Editing a nanobody against Clostridium phosphoglycerate mutase

Target sequence: MNVGLIRHFKVDYRKSFFMTSKEFKNWEENYNISGVIRKDVELMGINWDKCYSSTLIRAITTAQHVYNDDIIQNDLIRETIIDPIFKSNLKLPYWFWAISGRIAWYFNHKSQQENKIITKEKAEKFVDLLLNEARKEGTENILIFTHGFFMYSLQKELKKRSFTGKLIYSPKNGILYLYKK

Starting nanobody sequence: QVQLQESGGGLVQAGGSLRLSCAASGRSVRRYTMGWFRQAPGKEREFVAAIFARVTATYDADSVKGRFAISRDNAKNTVYLQMNSLKPEDTAVYYCAADKYGDHIFRPEGYEYWGQGTQVTVSS

Folding the sequences together gives this model.
């Protein structure tokens, strides 16, 4: 059984370097409705039987460029939600909000609507769905379009389920990462 | 080589409903990201709604959210825009558009193929 993970194409969006907490949240909303920058994707000569995509636009547009048959969208593989760690009118660097939010995520801080526990549960449920669909329909090769941060949680769950493949901390956009069982 | 033809425009009173159709020929609409745009006199074309190729995902502009719905009938090779609770501000020429890639669904420049447009006029 082959599971291919692809991080969506780069988003065509220019962001401000300094942001208030409200501007940081608005940046995410604008990022979510932005277009993508196409590139060629190598699929390793595998016949992909099914394709799943995150419901976020950047993933759907990537999937429809790469995969020529029906695409099944699923909310479980959306990018891990990030919230500003506090409300403030101070203009702080984008990386401050991003890094502090992911640290808060790791420690399950109340500022984050999605914490590490929730993200792990999403990955577990999605892999359960994949394995159950594969068993019922005999599906062998599944292509998945998701996001940079969430992909790590999905990789860990696949390896926990006896898939072989590398853990990639910073996946490149539009690159196929293969997991075999 | 997709050819698009809109129909179903007309005059309607505020609060009324109208359904626009976009018939495609040459290629299957299932393989394209399809969009609706509108242009009021003296304004630029603005995004109304889009539906992606090979998925059920749709997106609506904030100004029409909850009132308009895009849909696709692959058997008839046709895309629809159901417009409910129409307001005078919805008065415009409505255009159907298609793009194979769908890289920039919210911008007119992101679509390769265009219909001729159909006039929708909402009276108060």
């Amino acid at each position: 059984m082959n599971v291919g993970l692809i991080r969506h194409f780069k988003v065509d969006y220019r962001k401000s370097f300094f942001m208030t907490s409200k501007e940081f949240k608005n940046w995410e909303e604008n990022y979510n409705i932005s277009g993508v920058i196409r590139k060629d994707v190598e699929l390793m000569g595998i016949n992909w039987d099914k394709c799943y995509s995150s419901t976020l636009i950047r993933a759907i547009t990537t999937a429809q460029h790469v995969y020529n048959d029906d695409i099944i969208q699923n909310d479980l593989i959306r990018e891990t939600i990030i919230d500003p760690i506090f409300k403030s009118n101070l203009k702080l660097p984008y990386w401050f909000w991003a890094i502090s939010g992911r640290i808060a995520w790791y420690f399950n801080h109340k500022s984050q609507q999605e914490n590490k526990i929730i993200t792990k549960e999403k990955a577990e449920k999605f892999v359960d769905l994949l394995l159950n669909e594969a068993r019922k329909e005999g599906t062998e090769n599944i292509l998945i379009f998701t996001h940079g941060f969430f992909m790590y949680s999905l990789q860990k769950e696949l390896k926990k389920r006896s898939f072989t493949g590398k853990l990639i901390y910073s996946p490149k956009n539009g690159i196929l990462y293969l997991y075999k069982k | 080589q997709v050819q698009l033809q809109e129909s179903g425009g007309g005059l309607v009173q505020a609060g009324g409903s109208l359904r626009l159709s976009c018939a495609a020929s040459g290629r299957s609409v299932r393989r394209y990201t399809m969009g609706w745009f509108r242009q009021a006199p003296g304004k630029e074309r603005e995004f109304v709604a889009a539906i992606f190729a090979r998925v059920t995902a749709t997106y609506d502009a904030d100004s029409v959210k909850g009132r308009f719905a895009i849909s696709r009938d692959n058997a008839k090779n046709t895309v629809y825009l159901q417009m409910n609770s129409l307001k005078p501000e919805d008065t415009a020429v409505y255009y159907c558009a298609a793009d194979k890639y769908g890289d920039h669904i919210f911008r007119p420049e992101g679509y390769e193929y265009w219909g001729q447009g159909t006039q929708v006029t909402v009276s108060s």

The site on this phosphoglycerate mutase centres on helical residues Ile57, Ile60, Thr61, Gln64 and His65. The binder's CDR2 loop covers much of this patch and reaches the target's loop from Tyr67 to Gln73. CDR1 meets target Gln64, Asp69 and Asp70, while CDR3 extends to the target's stretch from Ile33 to Arg38. Numbering is sequential along each chain and follows no antibody scheme.

All structures and binding outcomes here are computed predictions, not measurements. Each design is made from the reference, the best design so far, and compared with it.

1. Are F52Y and D103Y together predicted to be beneficial, detrimental or neutral? Result: Strongly detrimental. In CDR3, Asp103 forms a salt bridge with target Arg38 and a backbone hydrogen bond with target Val36. Tyrosine loses both, though it rests against those residues and bonds to target His65. In CDR2, Tyr52 loses the contact phenylalanine makes with target Thr61. Either edit could be responsible, and the starting nanobody remains the reference.

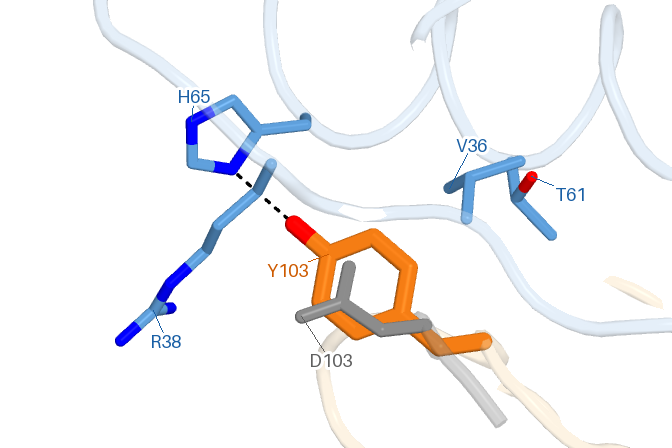
D103Y, with the old side chain gray, the new one orange, and target Val36, Arg38, Thr61 and His65 blue. Throughout, dashed lines are the polar contacts of just the one model drawn; the description keeps to bonds found in a majority of the models.

2. Is binding expected to be tighter or looser after T56D? Result: Tighter. Thr56 in CDR2 only grazes target Gln73, whereas Asp56 bonds to it through its backbone, replacing a bond from binder Ala57. Since the new bond does not use the carboxylate, the gain may come from how the loop sits. T56D is carried forward.

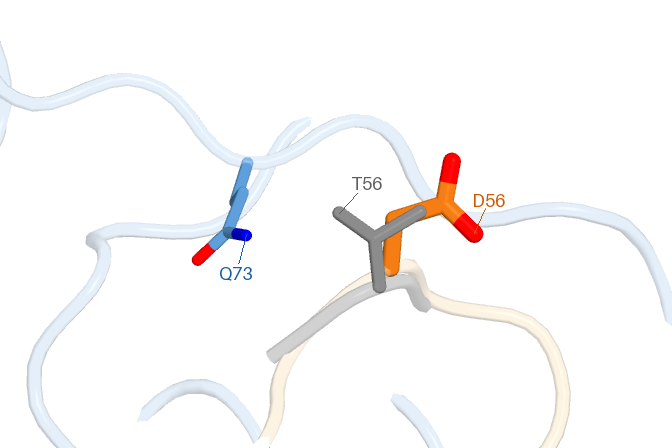
T56D beside target Gln73.

3. How do A57T and F106Q look for predicted binding? Result: Poor; it deteriorates sharply. Thr57 in CDR2 gains contact with target Ile60 and a hydrogen bond to target Gln73, but binder Asp56 loses its own bond there. In CDR3, Phe106 lies against target Ile33 and Ile57, while glutamine keeps only Ile33. A polar amide may suit these greasy residues badly, though the edits are not tested separately.

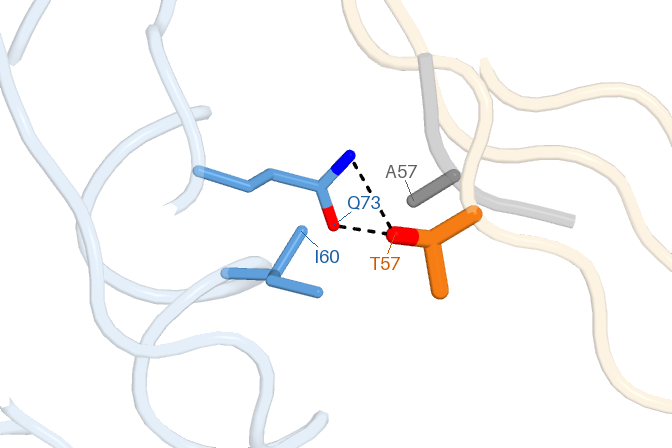
A57T with target Ile60 and Gln73.

4. Do R54Y, H104F and I105L weaken the modelled interaction? Result: Yes, they weaken it. Arg54 in CDR2 donates hydrogen bonds to the backbone of target Gln64 and Tyr67; tyrosine packs in the same area without them. In CDR3, Phe104 cannot reproduce histidine's hydrogen bond to target Asp12, and position 105 stays at the fringe of target Ile57. The lost polar contacts are a plausible cause.

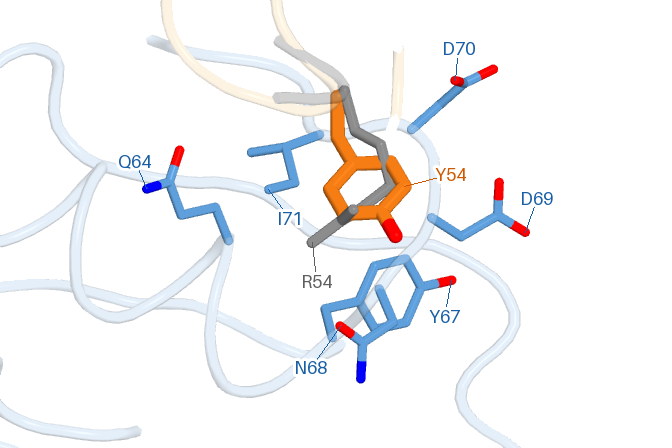
R54Y among target Gln64, Tyr67, Asn68, Asp69 and Ile71.

5. Which label fits the prediction for D103G: beneficial, detrimental or neutral? Result: Detrimental. Glycine gives up the salt bridge to target Arg38 and the backbone bond to target Val36. Nearby, binder Tyr101 and His104 also lose hydrogen bonds, suggesting that aspartate helps seat this version of CDR3.

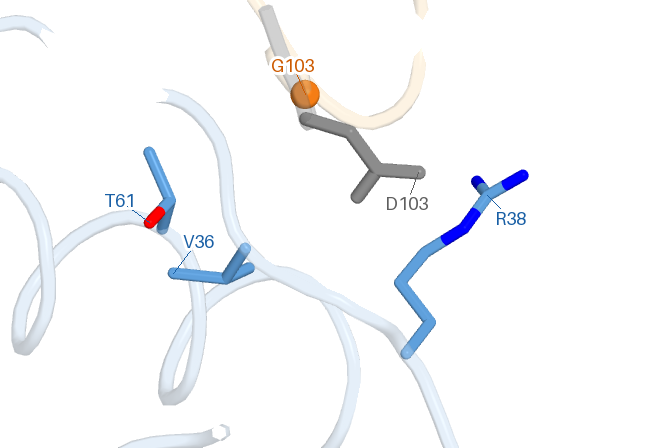
D103G near target Val36, Arg38 and Thr61.

6. Tighter or looser predicted binding after G102A and F106L? Result: Tighter. In CDR3, Ala102 loses glycine's backbone bond to target Thr61, and Leu106 keeps target Ile33 but leaves target Ile57. Binder Tyr59 gains contact with that same Ile33. These contacts do not readily explain the improvement, and neither edit can be credited alone. Both enter the reference.

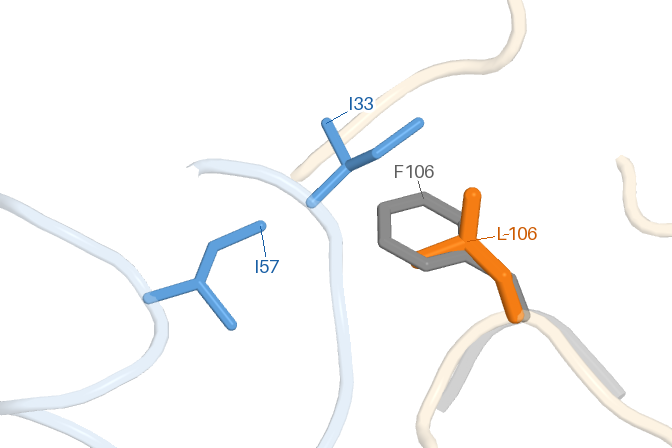
F106L with target Ile33 and Ile57.

7. How does the set A53R, D56Q and A57E look for computed binding? Result: Poor, with a large decline. Within CDR2, Arg53 adds hydrogen bonds to target Gln64 and Glu57 leans on target Gln73, but Gln56 loses the backbone bond to that residue. Binder Arg30, Phe52 and Arg54 also lose contacts, so the longer side chains may displace their neighbours.

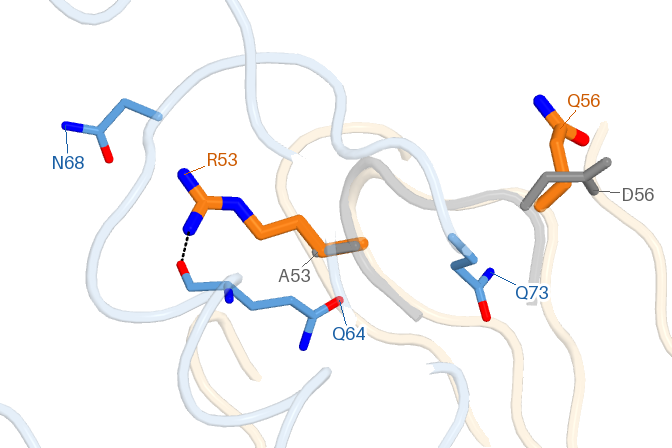
A53R and D56Q with target Gln64, Asn68 and Gln73.

8. Is D103G, made on the present reference, predicted to weaken the interaction? Result: Yes, it weakens it again. This time Gly103 preserves the backbone bond to target Val36, yet the packing and salt bridge with target Arg38 still disappear. This points to the lost Arg38 contact as a cost.

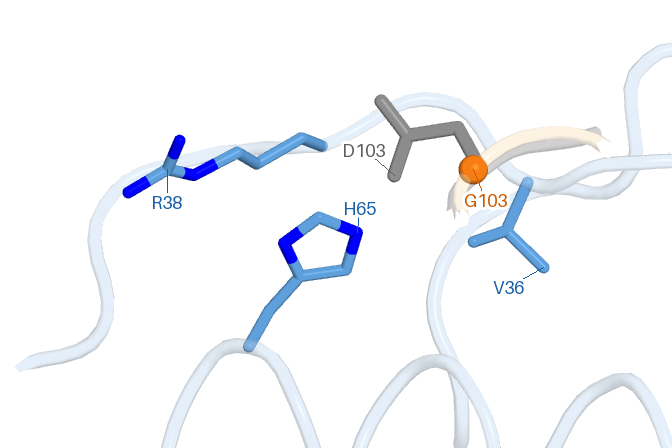
D103G near target Val36, Arg38 and His65.

9. Is the computed effect of D56P beneficial, detrimental or neutral? Result: Neutral. Proline loses the backbone bond to target Gln73 and only brushes target Ile71 and Gln73. Neither that bond nor the negative charge seems essential; aspartate and proline may both favor a suitable loop shape. The reference keeps Asp56.

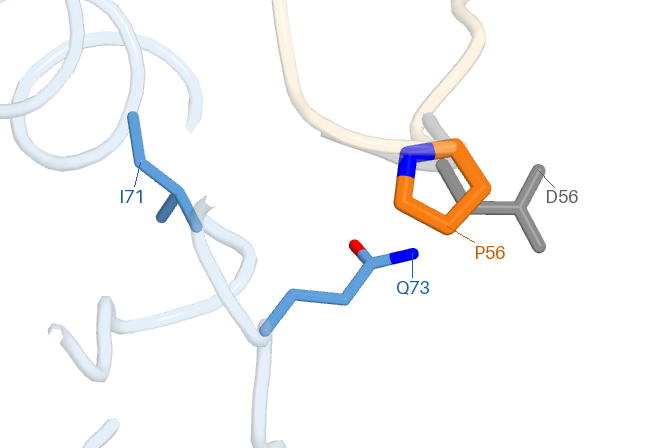
D56P beside target Ile71 and Gln73.

10. Is modelled binding tighter or looser after Y101W, D103G and G110S? Result: Tighter. Tyr101 in CDR3 touches target Arg38 and His65. The larger tryptophan also covers target Val36, Thr61 and Gln64 and bonds to the Thr61 backbone. Gly103 keeps its backbone bond but loses the salt bridge, and position 110 makes no lasting contact either way. Since D103G alone is unfavorable, tryptophan is the likeliest source of the gain, although no design isolates it. All three edits are carried forward.

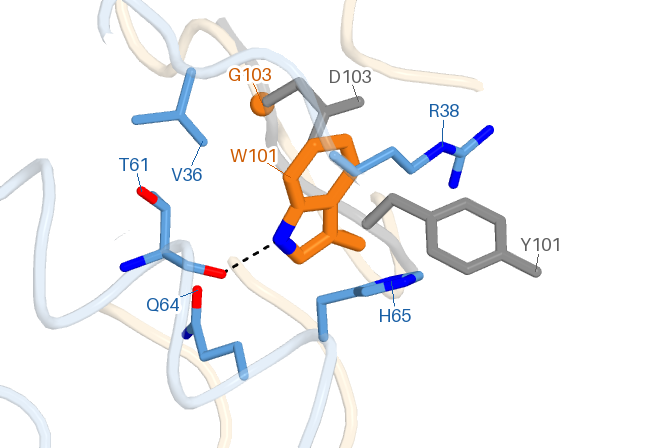
Y101W and D103G with target Val36, Arg38, Thr61, Gln64 and His65.

11. How does R30K look for predicted binding? Result: Unremarkable, with binding about the same. Lysine preserves the salt bridge from CDR1 to target Asp70, so either positive side chain appears to serve. The reference keeps Arg30.

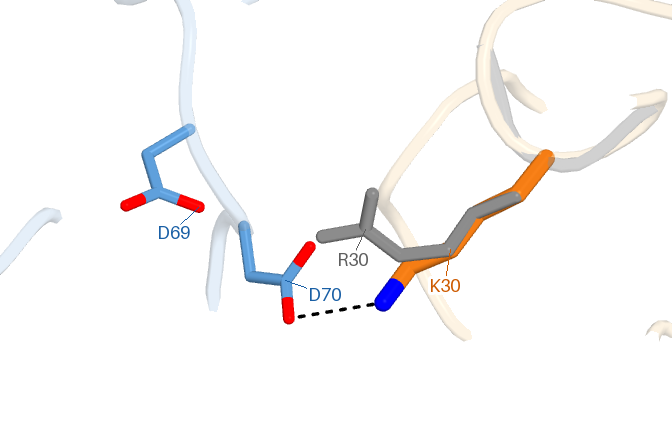
R30K near target Asp69 and Asp70.

12. Are V55P and A57V expected to weaken the interaction? Result: Yes, severely. In the reference, Val55 rests on target Ile71 and Gln73, and Ala57 skims target Ile60 and Gln73. The edited binder cannot be placed reliably, so its contacts are unknown. Proline might distort CDR2, or the added valine might crowd it.

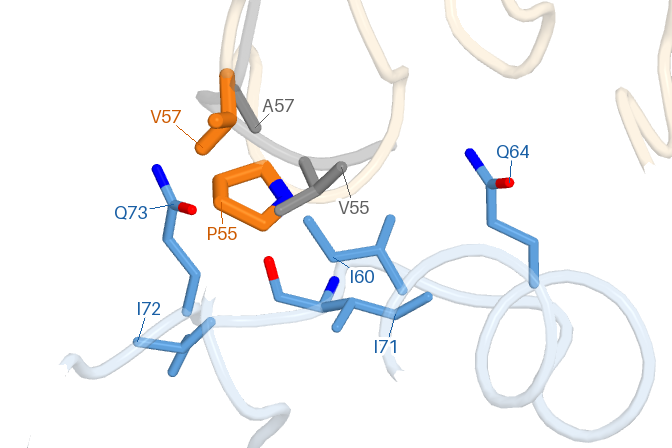
V55P and A57V laid onto the earlier design's pose, with target Ile60, Gln64, Ile71, Ile72 and Gln73.

13. Beneficial, detrimental or neutral: what is predicted for W101T, A102S and H104K? Result: Highly detrimental. Threonine trades tryptophan's broad packing for a backbone bond to target His65, and binder Gly103 loses its bond to target Val36. Ser102 remains marginal. Lys104 gains a salt bridge with target Asp12, which apparently cannot make up for the losses.

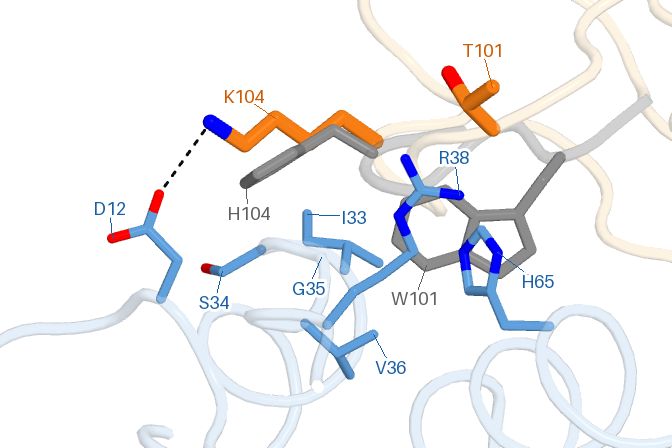
W101T and H104K with target residues including Asp12, Ser34, Val36, Arg38 and His65.

14. Tighter or looser computed binding after Y59F? Result: Neither, really. This CDR2 ring stays against target Ile57 and now also meets target Ile33, suggesting that its hydroxyl is dispensable. The reference keeps Tyr59.

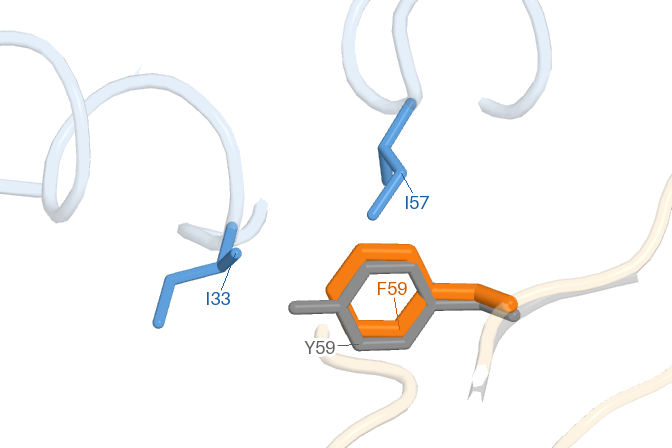
Y59F with target Ile33 and Ile57.

15. How do T33N and L106K look for modelled binding? Result: Poor; it falls steeply. Asn33 in CDR1 still bonds to target Gln64, and Lys106 still touches target Ile33, so the contacts leave the decline unexplained. Placing a charge against a hydrophobic residue is one possible cost.

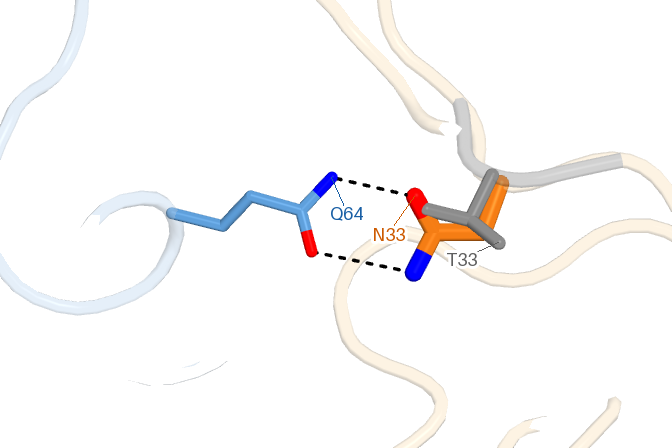
T33N beside target Gln64.

16. Do T33I and L106G weaken the predicted interaction? Result: Yes, they do. Isoleucine at binder position 33 touches target Gln64 but lacks threonine's hydrogen-bonding hydroxyl, while Gly106 has no side chain to reach target Ile33. Binder Arg31, Arg54 and Trp101 also lose bonds to the target backbone. Either edit may contribute, and neither is kept.

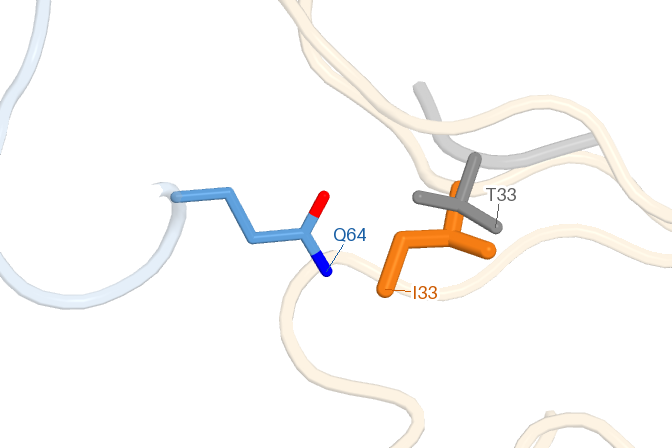
T33I beside target Gln64.

The best overall is design 10, which carries T56D, Y101W, G102A, D103G, F106L and G110S. It is predicted to bind far better than the starting nanobody, with a confidently modelled interface.

Final sequence: QVQLQESGGGLVQAGGSLRLSCAASGRSVRRYTMGWFRQAPGKEREFVAAIFARVDATYDADSVKGRFAISRDNAKNTVYLQMNSLKPEDTAVYYCAADKWAGHILRPESYEYWGQGTQVTVSS

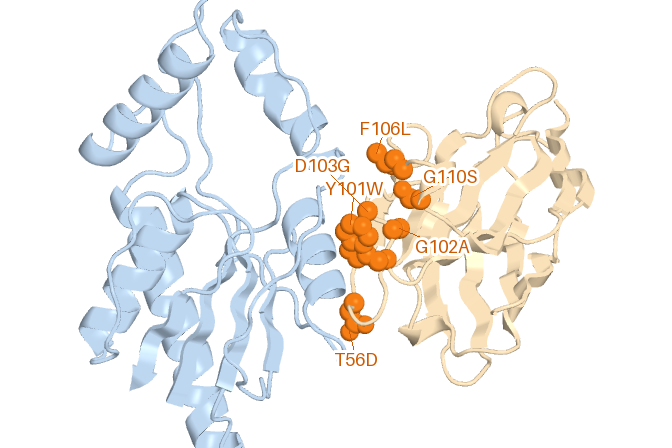
The final complex, with the target pale blue, the binder pale orange and side chains that differ from the start as orange spheres.

What does this target want from a binder? In CDR3, the predictions favor a large aromatic at 101, with tryptophan spanning target Val36, Arg38 and the helix, and a hydrophobic side chain at 106 against target Ile33. Alongside binder Tyr101, aspartate at 103 is preferred to glycine, which appears in an improved design only together with Trp101 and Ser110.

In CDR1 and CDR2, the favored design uses Thr33 and the Ala53 backbone to bond to target Gln64, and Arg54 to bond to the target backbone. Binder Phe52 and Val55 cover the target's isoleucines. Position 30 accepts arginine or lysine, 56 aspartate or proline, and 59 tyrosine or phenylalanine.

The predictions discourage polar residues or glycine at binder position 106, a small residue at 101, larger side chains at 53 and 57, proline at 55, and replacing Thr33 or Arg54. These cautions all come from combined edits, so each is less certain than the outcome of its whole design.